The target is a DinB family protein from Flavobacteriia. Its binding site spans helices and loops, combining a cluster of histidines with exposed arginines and several aromatic side chains.

Target sequence: MKQELLLHFDRQLSQLENEINGYPDEDTMFKVLPGTTNSAGNLAMHLIGNLRHFYGAILVEDGYVRDRENEFAGRMSREQMLEQLAYVKQMMKGYFSAASESSYAEKYPIEFAGNEITNGFAHLQFLHHFTYHLGQINYHRRTLTAN

Starting design, a helical minibinder of 94 residues: MLGLSREEKREAIRIAYDYAKNFDPAGMEIFMLQEEMSEEEIIDKVLELLDEDGELAEAFVKFVKTKEETENNYKISKAAEEFMKKAIKLIKER

Predicted complex (target, then binder):
């Protein structure tokens, strides 16, 4: 399970970096399309904040404090996003490399949606969540950068 | 409620659902609920619950008014989250 999780998260994080780099400028990345709720820039900030919270703060205990208002109403430069993604990649690699195979059956440290869940279930749920938003970001970029 | 038709209420619920789905932790709760119920089933159930629960109706009214009064995406998303978390709790209880 460790190798599959590492591979999939590493691929997903690298795809997000590619999407961020695929925008012509930050203003385009932070446009909100008609009929949608969030810009790709805010979704990217959200994905970074999500993993920093649920892995960094909760599992690694690295001291991260989430700023949800900034994720949805603020902005972050492309350079800052890429720097934080590089940290997230290394932080998660460190976490999974140290995790025992028995850890996946153990309880995730906090309840999620009012339920106790295993670490294994949580990892899959976080990957699913990341992929969902990555799809939204890809479509946003393709729509705004089409010839 | 707010003078909205049934279809107008349903559309407002869909809008709140979309905001909440992109907003942790309500978004993660919605992802988990979608493993058991389709989006349409969730929205239809919430519409039924609006007539049955006063606290849910109050949260719905707050969301609609917030959406009308500001373009601040965090404030809109927070109101959507508060509404949808109450709805999800009721769905799970029933």
């Amino acid at each position: 399970m460790k190798q599959e999780l590492l591979l999939h998260f590493d691929r997903q994080l690298s795809q997000l970096e590619n999407e961020i780099n695929g925008y012509p400028d930050e203003d385009t990345m932070f446009k909100v399309l008609p009929g949608t709720t969030n810009s790709a820039g805010n979704l990217a900030m959200h994905l970074i904040g999500n993993l920093r919270h649920f892995y960094g703060a909760i599992l690694v205990e690295d001291g991260y404090v989430r700023d949800r208002e900034n994720e949805f109403a603020g902005r972050m430069s492309r350079e800052q996003m890429l720097e934080q993604l590089a940290y997230v990649k290394q932080m998660m690699k460190g976490y999974f490399s140290a995790a025992s195979e028995s850890s996946y059956a153990e309880k995730y440290p906090i309840e999620f949606a009012g339920n106790e869940i295993t670490n294994g279930f949580a990892h899959l749920q976080f990957l699913h969540h990341f992929t969902y938003h990555l799809g939204q970001i890809n479509y946003h970029r393709r729509t705004l950068t089409a010839n | 409620m707010l003078g909205l038709s049934r279809e107008e209420k349903r559309e407002a619920i869909r809008i709140a659902y979309d905001y909440a789905k992109n907003f942790d932790p309500a978004g993660m709760e919605i992802f988990m609920l979608q493993e058991e119920m389709s989006e349409e089933e969730i929205i239809d159930k919430v519409l039924e619950l609006l007539d049955e629960d006063g606290e849910l109706a109050e949260a719905f009214v707050k969301f609609v008014k917030t959406k009308e009064e500001t373009e601040n995406n965090y404030k809109i998303s927070k109101a959507a989250e508060e509404f949808m978390k109450k709805a999800i709790k009721l769905i799970k209880e029933r």

Every structure and binding outcome described here comes from computation rather than experiment.

At the start, binder Asn22 hydrogen-bonds to target Thr37, Asn38 and Gln136, while binder Asp24 forms a salt bridge with target Arg66. The binder's second helix lies against target Phe112, Ala113 and Phe121, and its fifth reaches target Thr37, Arg68 and Glu69. Each trial makes substitutions in the current lead, the best binder so far, and is compared with it.

## Trial 1: Y74E

How does Y74E, in the binder's fifth helix, affect binding strength?

Prediction: Binding strength decreases. Binder Tyr74 rests against target Arg68 and Glu69, and with glutamate there the model cannot place the binder reliably. Glutamate could in principle pair with the arginine, but it gives up a broad ring and may be repelled by Glu69.

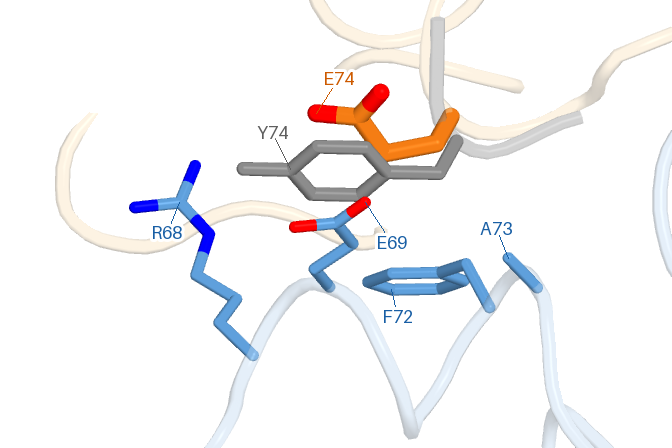
Y74E near target Arg68, Glu69 and Phe72, with the old side chain in gray, the new one in orange and target residues in blue. In every panel, a dashed line is a polar contact in that particular model; the text follows the consensus of the predictions, so the two can differ.

## Trial 2: K92T

Is K92T, near the end of the fifth helix, favourable for binding?

Prediction: It looks neutral. Binder Lys92 hydrogen-bonds to the backbone of target Ala113, whereas the shorter threonine makes no lasting contact. Elsewhere, binder Asn73 gains a hydrogen bond to target Asn38. The lysine's bond seems dispensable, and the starting design remains the current lead.

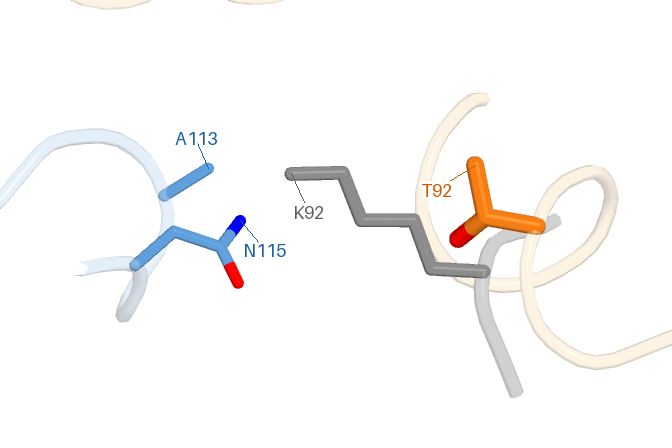
K92T beside target Ala113 and Asn115.

## Trial 3: N22Q/D24S

Would the design bind better or worse after N22Q/D24S, on either side of its first loop?

Prediction: Worse. Both binder residues sit in a polar network, with Asp24 bonding to target Asn50 as well as Arg66. After the substitutions, no dependable complex emerges. Glutamine may overshoot the asparagine's partners, and serine cannot form a salt bridge, but this trial does not separate their effects.

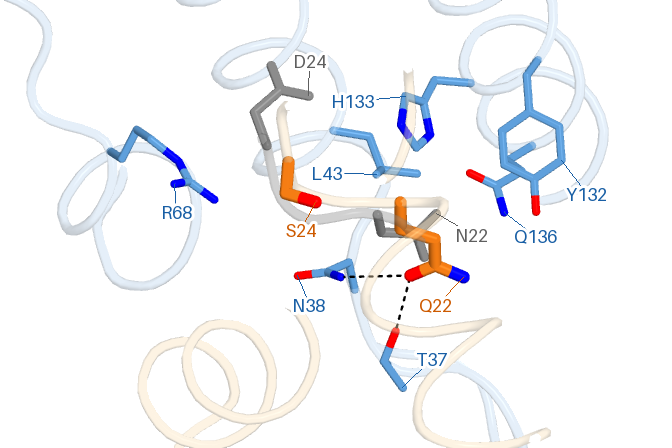
N22Q/D24S among target Thr37, Asn38, Arg68, His133 and Gln136.

## Trial 4: M32Q

What does M32Q, in the second helix, do to the interaction?

Prediction: It tightens the interaction. Binder Met32 packs against target Phe112, Phe121 and Gln125, while glutamine only grazes Gln125. Binder Asp24, Met28 and Phe31 also shed some packing, so the contacts do not explain the gain. M32Q is carried forward in the current lead.

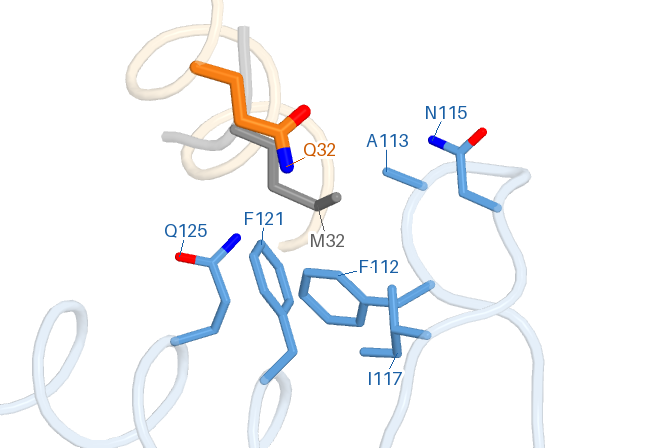
M32Q with target Phe112, Phe121 and Gln125.

## Trial 5: N73L

Does N73L, in the fifth helix, improve affinity?

Prediction: No, affinity drops sharply. Binder Asn73 hydrogen-bonds to the backbone of target Thr37, and the leucine variant finds no convincing placement. Leucine is similar in size, but its side chain cannot hydrogen-bond, which suggests that the amide matters here.

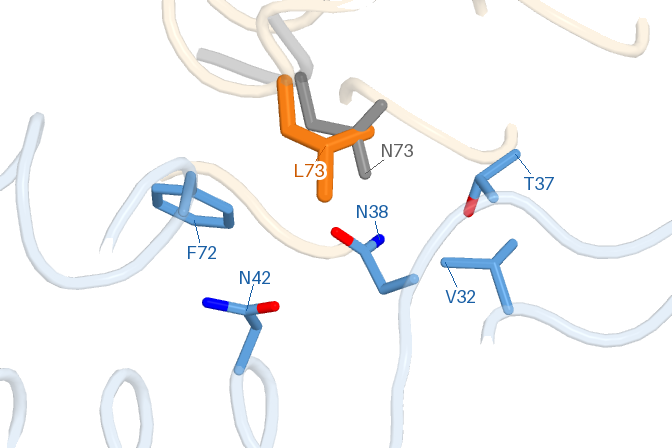
N73L near target Thr37, Asn38 and Phe72.

## Trial 6: Y74M

What is the impact of Y74M on binding strength?

Prediction: Binding strength decreases greatly. In the current lead, Tyr74 lies against target Arg68, Glu69 and Phe72. With methionine, the binding geometry becomes uncertain. Since both a charged and a flexible hydrophobic replacement fare poorly, this surface probably favours tyrosine's flat ring.

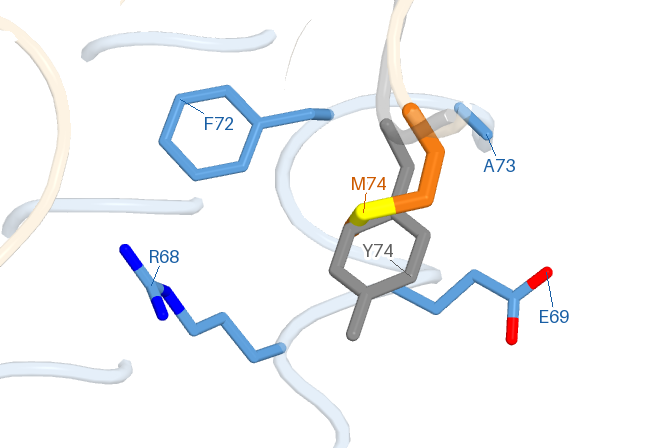
Y74M beside target Arg68, Glu69 and Phe72.

## Trial 7: Y19S/N72F

Is Y19S/N72F favourable or unfavourable for binding?

Prediction: Strongly unfavourable. Tyr19, in the binder's first helix, leans on target Thr37, while binder Asn72 sits in a loop and brushes target Glu69 and Ala73. The variant cannot be placed with confidence. Lost packing at position 19, added bulk at position 72, or both could be responsible.

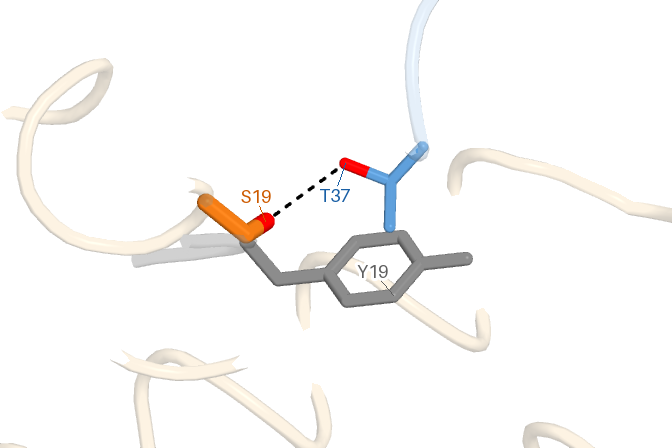
Y19S next to target Thr37.

## Trial 8: I15L/P25E

Would binding be better or worse with I15L/P25E, in the first and second helices?

Prediction: Better. Binder Pro25 only skims target Arg68, but Glu25 packs against target Phe112 and Ala113 and hydrogen-bonds to the Ala113 backbone. Binder Asp24 gains packing on target Phe54, and binder Asn22 trades target Asn38, His133 and Gln136 for His46 and Phe72.

Position 15 makes no stable contact either way, so the new hold on the target loop is the likelier cause, though it is not tested alone. Both substitutions join the current lead.

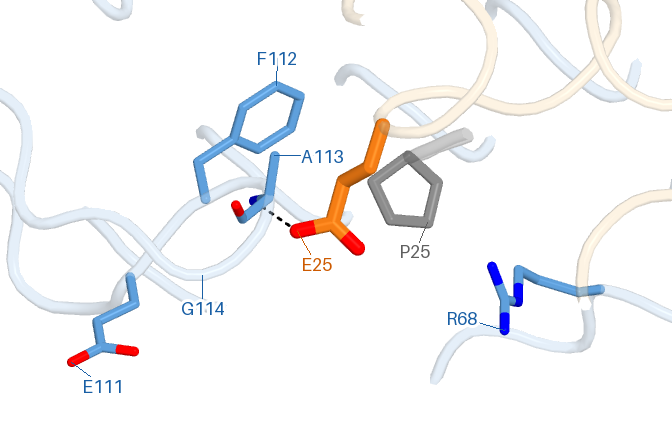
P25E with target Arg68 and the loop from Glu111 to Gly114.

## Trial 9: D18Y/Y19F

What happens to the interaction with D18Y/Y19F, both in the first helix?

Prediction: It loosens. Binder position 18 still hardly reaches target Thr37, and Phe19 packs on that residue as tyrosine does. Binder Asn22, however, leaves target Phe72 and returns to Asn38, His133 and Gln136. These contacts offer no clear explanation for the decline.

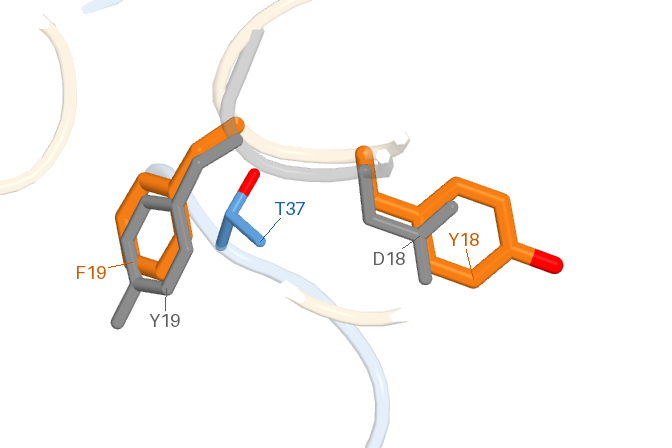
D18Y/Y19F beside target Thr37.

## Trial 10: E25K

Does reversing a charge with E25K improve affinity?

Prediction: No, affinity falls steeply. Lysine makes only glancing contact with target Glu111 and Phe112, losing the glutamate's packing and its bond to the Ala113 backbone. Binder Asp24 also loses contact with target Phe54 and Phe112. A carboxylate can accept a hydrogen bond from a backbone NH and lysine cannot, which may outweigh any attraction to Glu111.

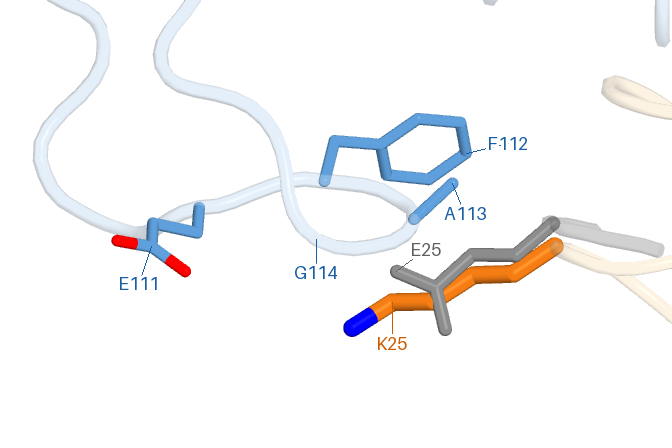
E25K by target Glu111, Phe112 and Ala113.

## Trial 11: F31Q

How does F31Q, in the second helix, change binding strength?

Prediction: Binding strength decreases. Binder Phe31 lightly touches target His128, and glutamine touches target Gln125 and Tyr132 just as lightly. Such faint contacts explain little, and the changes elsewhere look benign. The ring may cover this aromatic edge of the site better than a polar amide does.

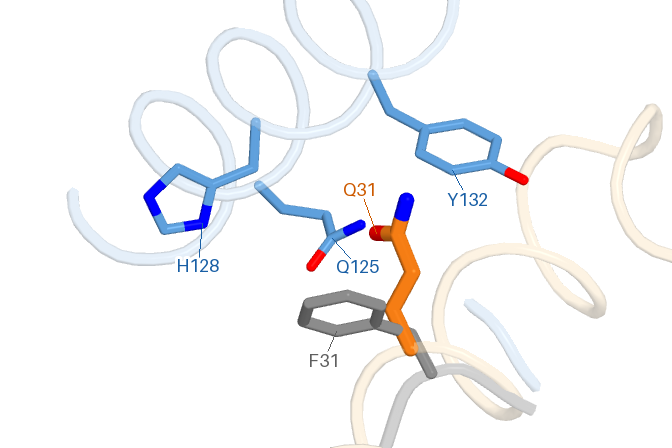
F31Q near target Gln125, His128 and Tyr132.

## Trial 12: E25R/N73F

Is E25R/N73F favourable for binding?

Prediction: It is highly unfavourable. Binder Glu25 and Asn73 bond to the target backbone at Ala113 and Thr37 respectively, and replacing both leaves no well-defined complex. Neither substitution can be blamed alone, but the result echoes E25K and N73L.

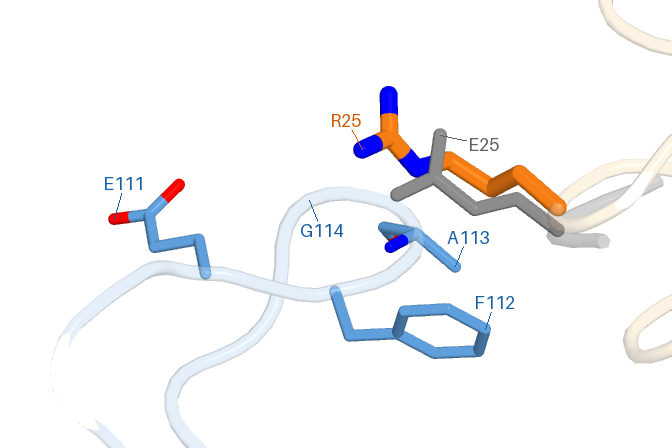
E25R, laid onto the earlier design's pose, beside target Glu111 to Gly114.

## Trial 13: M28F

Would the design bind better or worse after M28F, in the second helix?

Prediction: Better. Binder Met28 nestles against target Phe112, Phe121 and Gln125. Phenylalanine keeps those partners and adds Ala113, although binder Asp24 loses its contact with target Phe112. A rigid aromatic ring probably fills this phenylalanine-lined patch more fully. M28F enters the current lead.

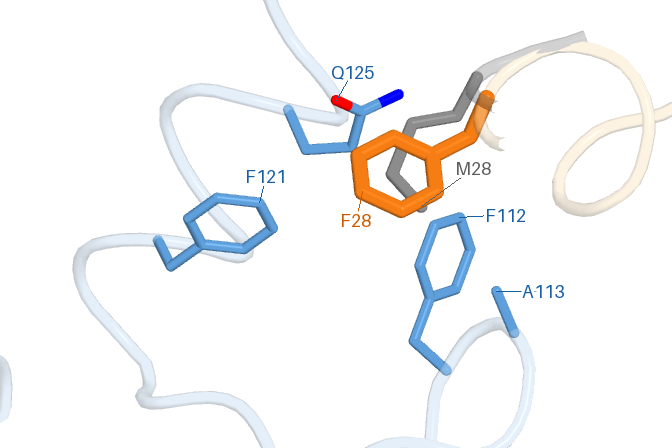
M28F among target Phe112, Ala113, Phe121 and Gln125.

## Trial 14: V61I

What does V61I, in the fourth helix, do to the interaction?

Prediction: Nothing notable; the interaction holds. Neither valine nor isoleucine makes a persistent contact with the target, and the binder appears to tolerate the extra carbon. The current lead keeps Val61.

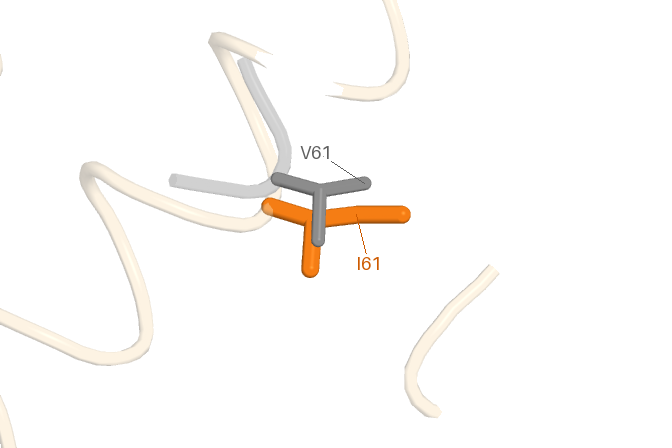
V61I, with no target residue close enough to be drawn.

## Trial 15: G27E

Does G27E, in the second helix, raise affinity?

Prediction: No, affinity drops. Binder Gly27 has no regular partner, and glutamate adds a hydrogen bond to target His133. But binder Asn22 swaps its bonds to target Thr37 and His46 for Asn38 and Arg68, and binder Phe23 loses its packing on target Phe72. The rearrangement seems to cost more than the new bond supplies.

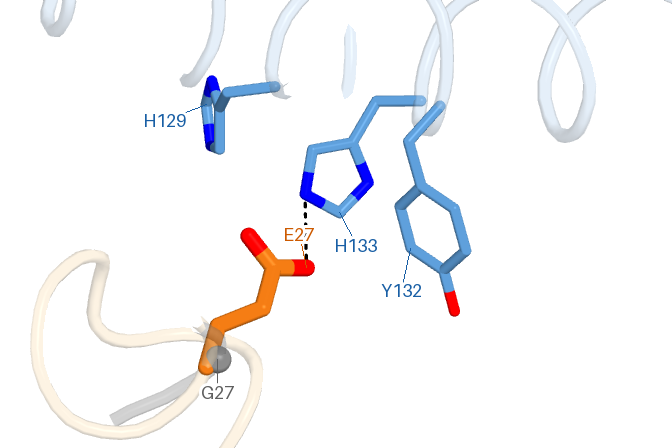
G27E near target His129, Tyr132 and His133.

## Trial 16: G27E/E68N

What is the impact of G27E/E68N on binding strength?

Prediction: Binding strength decreases. Binder Glu27 again bonds to target His133, with the same shifts at binder Asn22 and Phe23. Position 68, in the binder's fourth helix, has no consistent target contact before or after. A new hydrogen bond from binder Asn72 to target Glu69 is apparently too little to compensate.

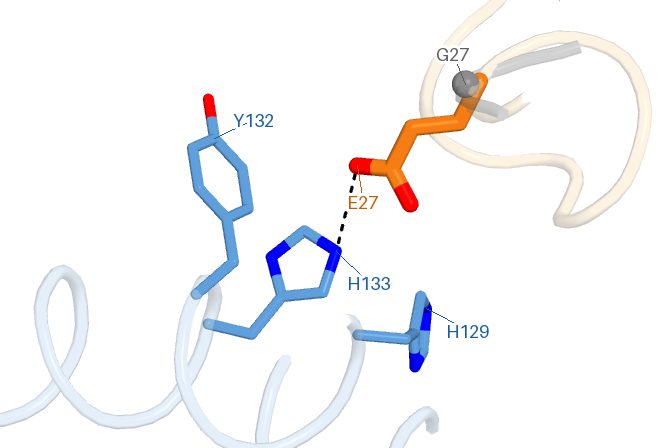
G27E in the G27E/E68N variant, with target His129, Tyr132 and His133.

## Trial 17: F23D/G27E

Is F23D/G27E favourable or unfavourable for binding?

Prediction: Favourable. Phe23, in the binder's first loop, packs against target Arg68 and Phe72, whereas aspartate forms a salt bridge with Arg68. Binder Glu27 bonds to target His133, and binder Asn22 again moves from target Thr37 and His46 to Asn38.

Since G27E alone does worse, F23D is what turns the result around. Perhaps a salt bridge suits the shifted loop better than a ring that has lost part of its packing. F23D is never tried alone, so whether Glu27 helps remains open. Both substitutions are kept.

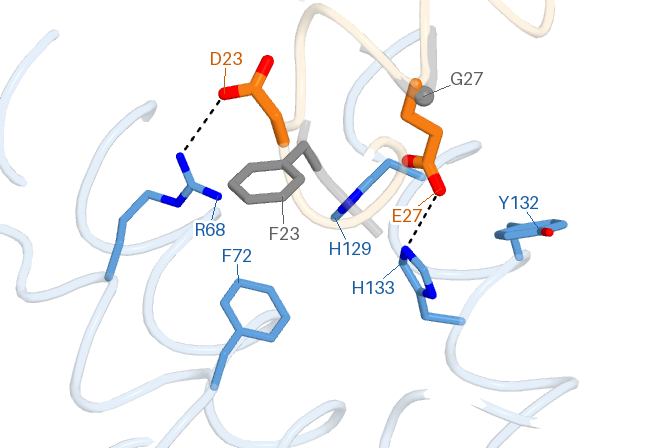
F23D/G27E with target Arg68, Phe72, His129, Tyr132 and His133.

## The resulting design

The best design overall is I15L/F23D/P25E/G27E/M28F/M32Q. It is predicted to bind far better than the starting design, and its interface is modelled with confidence.

Final sequence: MLGLSREEKREAIRLAYDYAKNDDEAEFEIFQLQEEMSEEEIIDKVLELLDEDGELAEAFVKFVKTKEETENNYKISKAAEEFMKKAIKLIKER

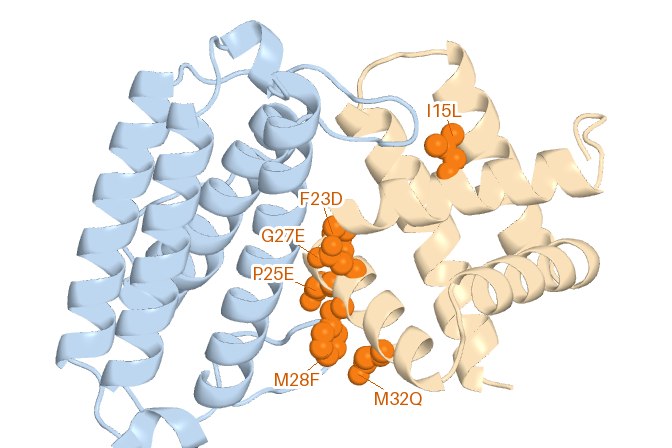
The whole final complex, with the target in pale blue, the binder in pale orange and side chains that differ from the start as orange spheres.

## What this target wants

The predictions favour an acidic stretch where the binder's first loop enters its second helix. Binder Asp23 and Asp24 pair with target Arg68 and Arg66, and Asp24 also hydrogen-bonds to target His46, Asn50 and His129. Binder Glu25 holds the backbone of target Ala113, and binder Asn22 extends the polar network to target Asn38. Glutamate at binder position 27 reaches target His133, but comes out ahead only alongside Asp23.

Around this centre, the predictions favour aromatic side chains: binder Phe28 against target Phe112 and Phe121, binder Phe31 against target His128 and Tyr132, and binder Tyr74 against target Arg68 and Glu69. They also support keeping the small amide of binder Asn73 at target Thr37 and, less certainly, the ring of binder Tyr19. Glutamine is preferred to methionine at binder position 32, for reasons the contacts do not reveal.

The changes to avoid, by these predictions, are a positive charge at binder position 25, a hydrophobic residue at 73, loss of the ring at 31 or 74, and replacing Asn22 and Asp24 together.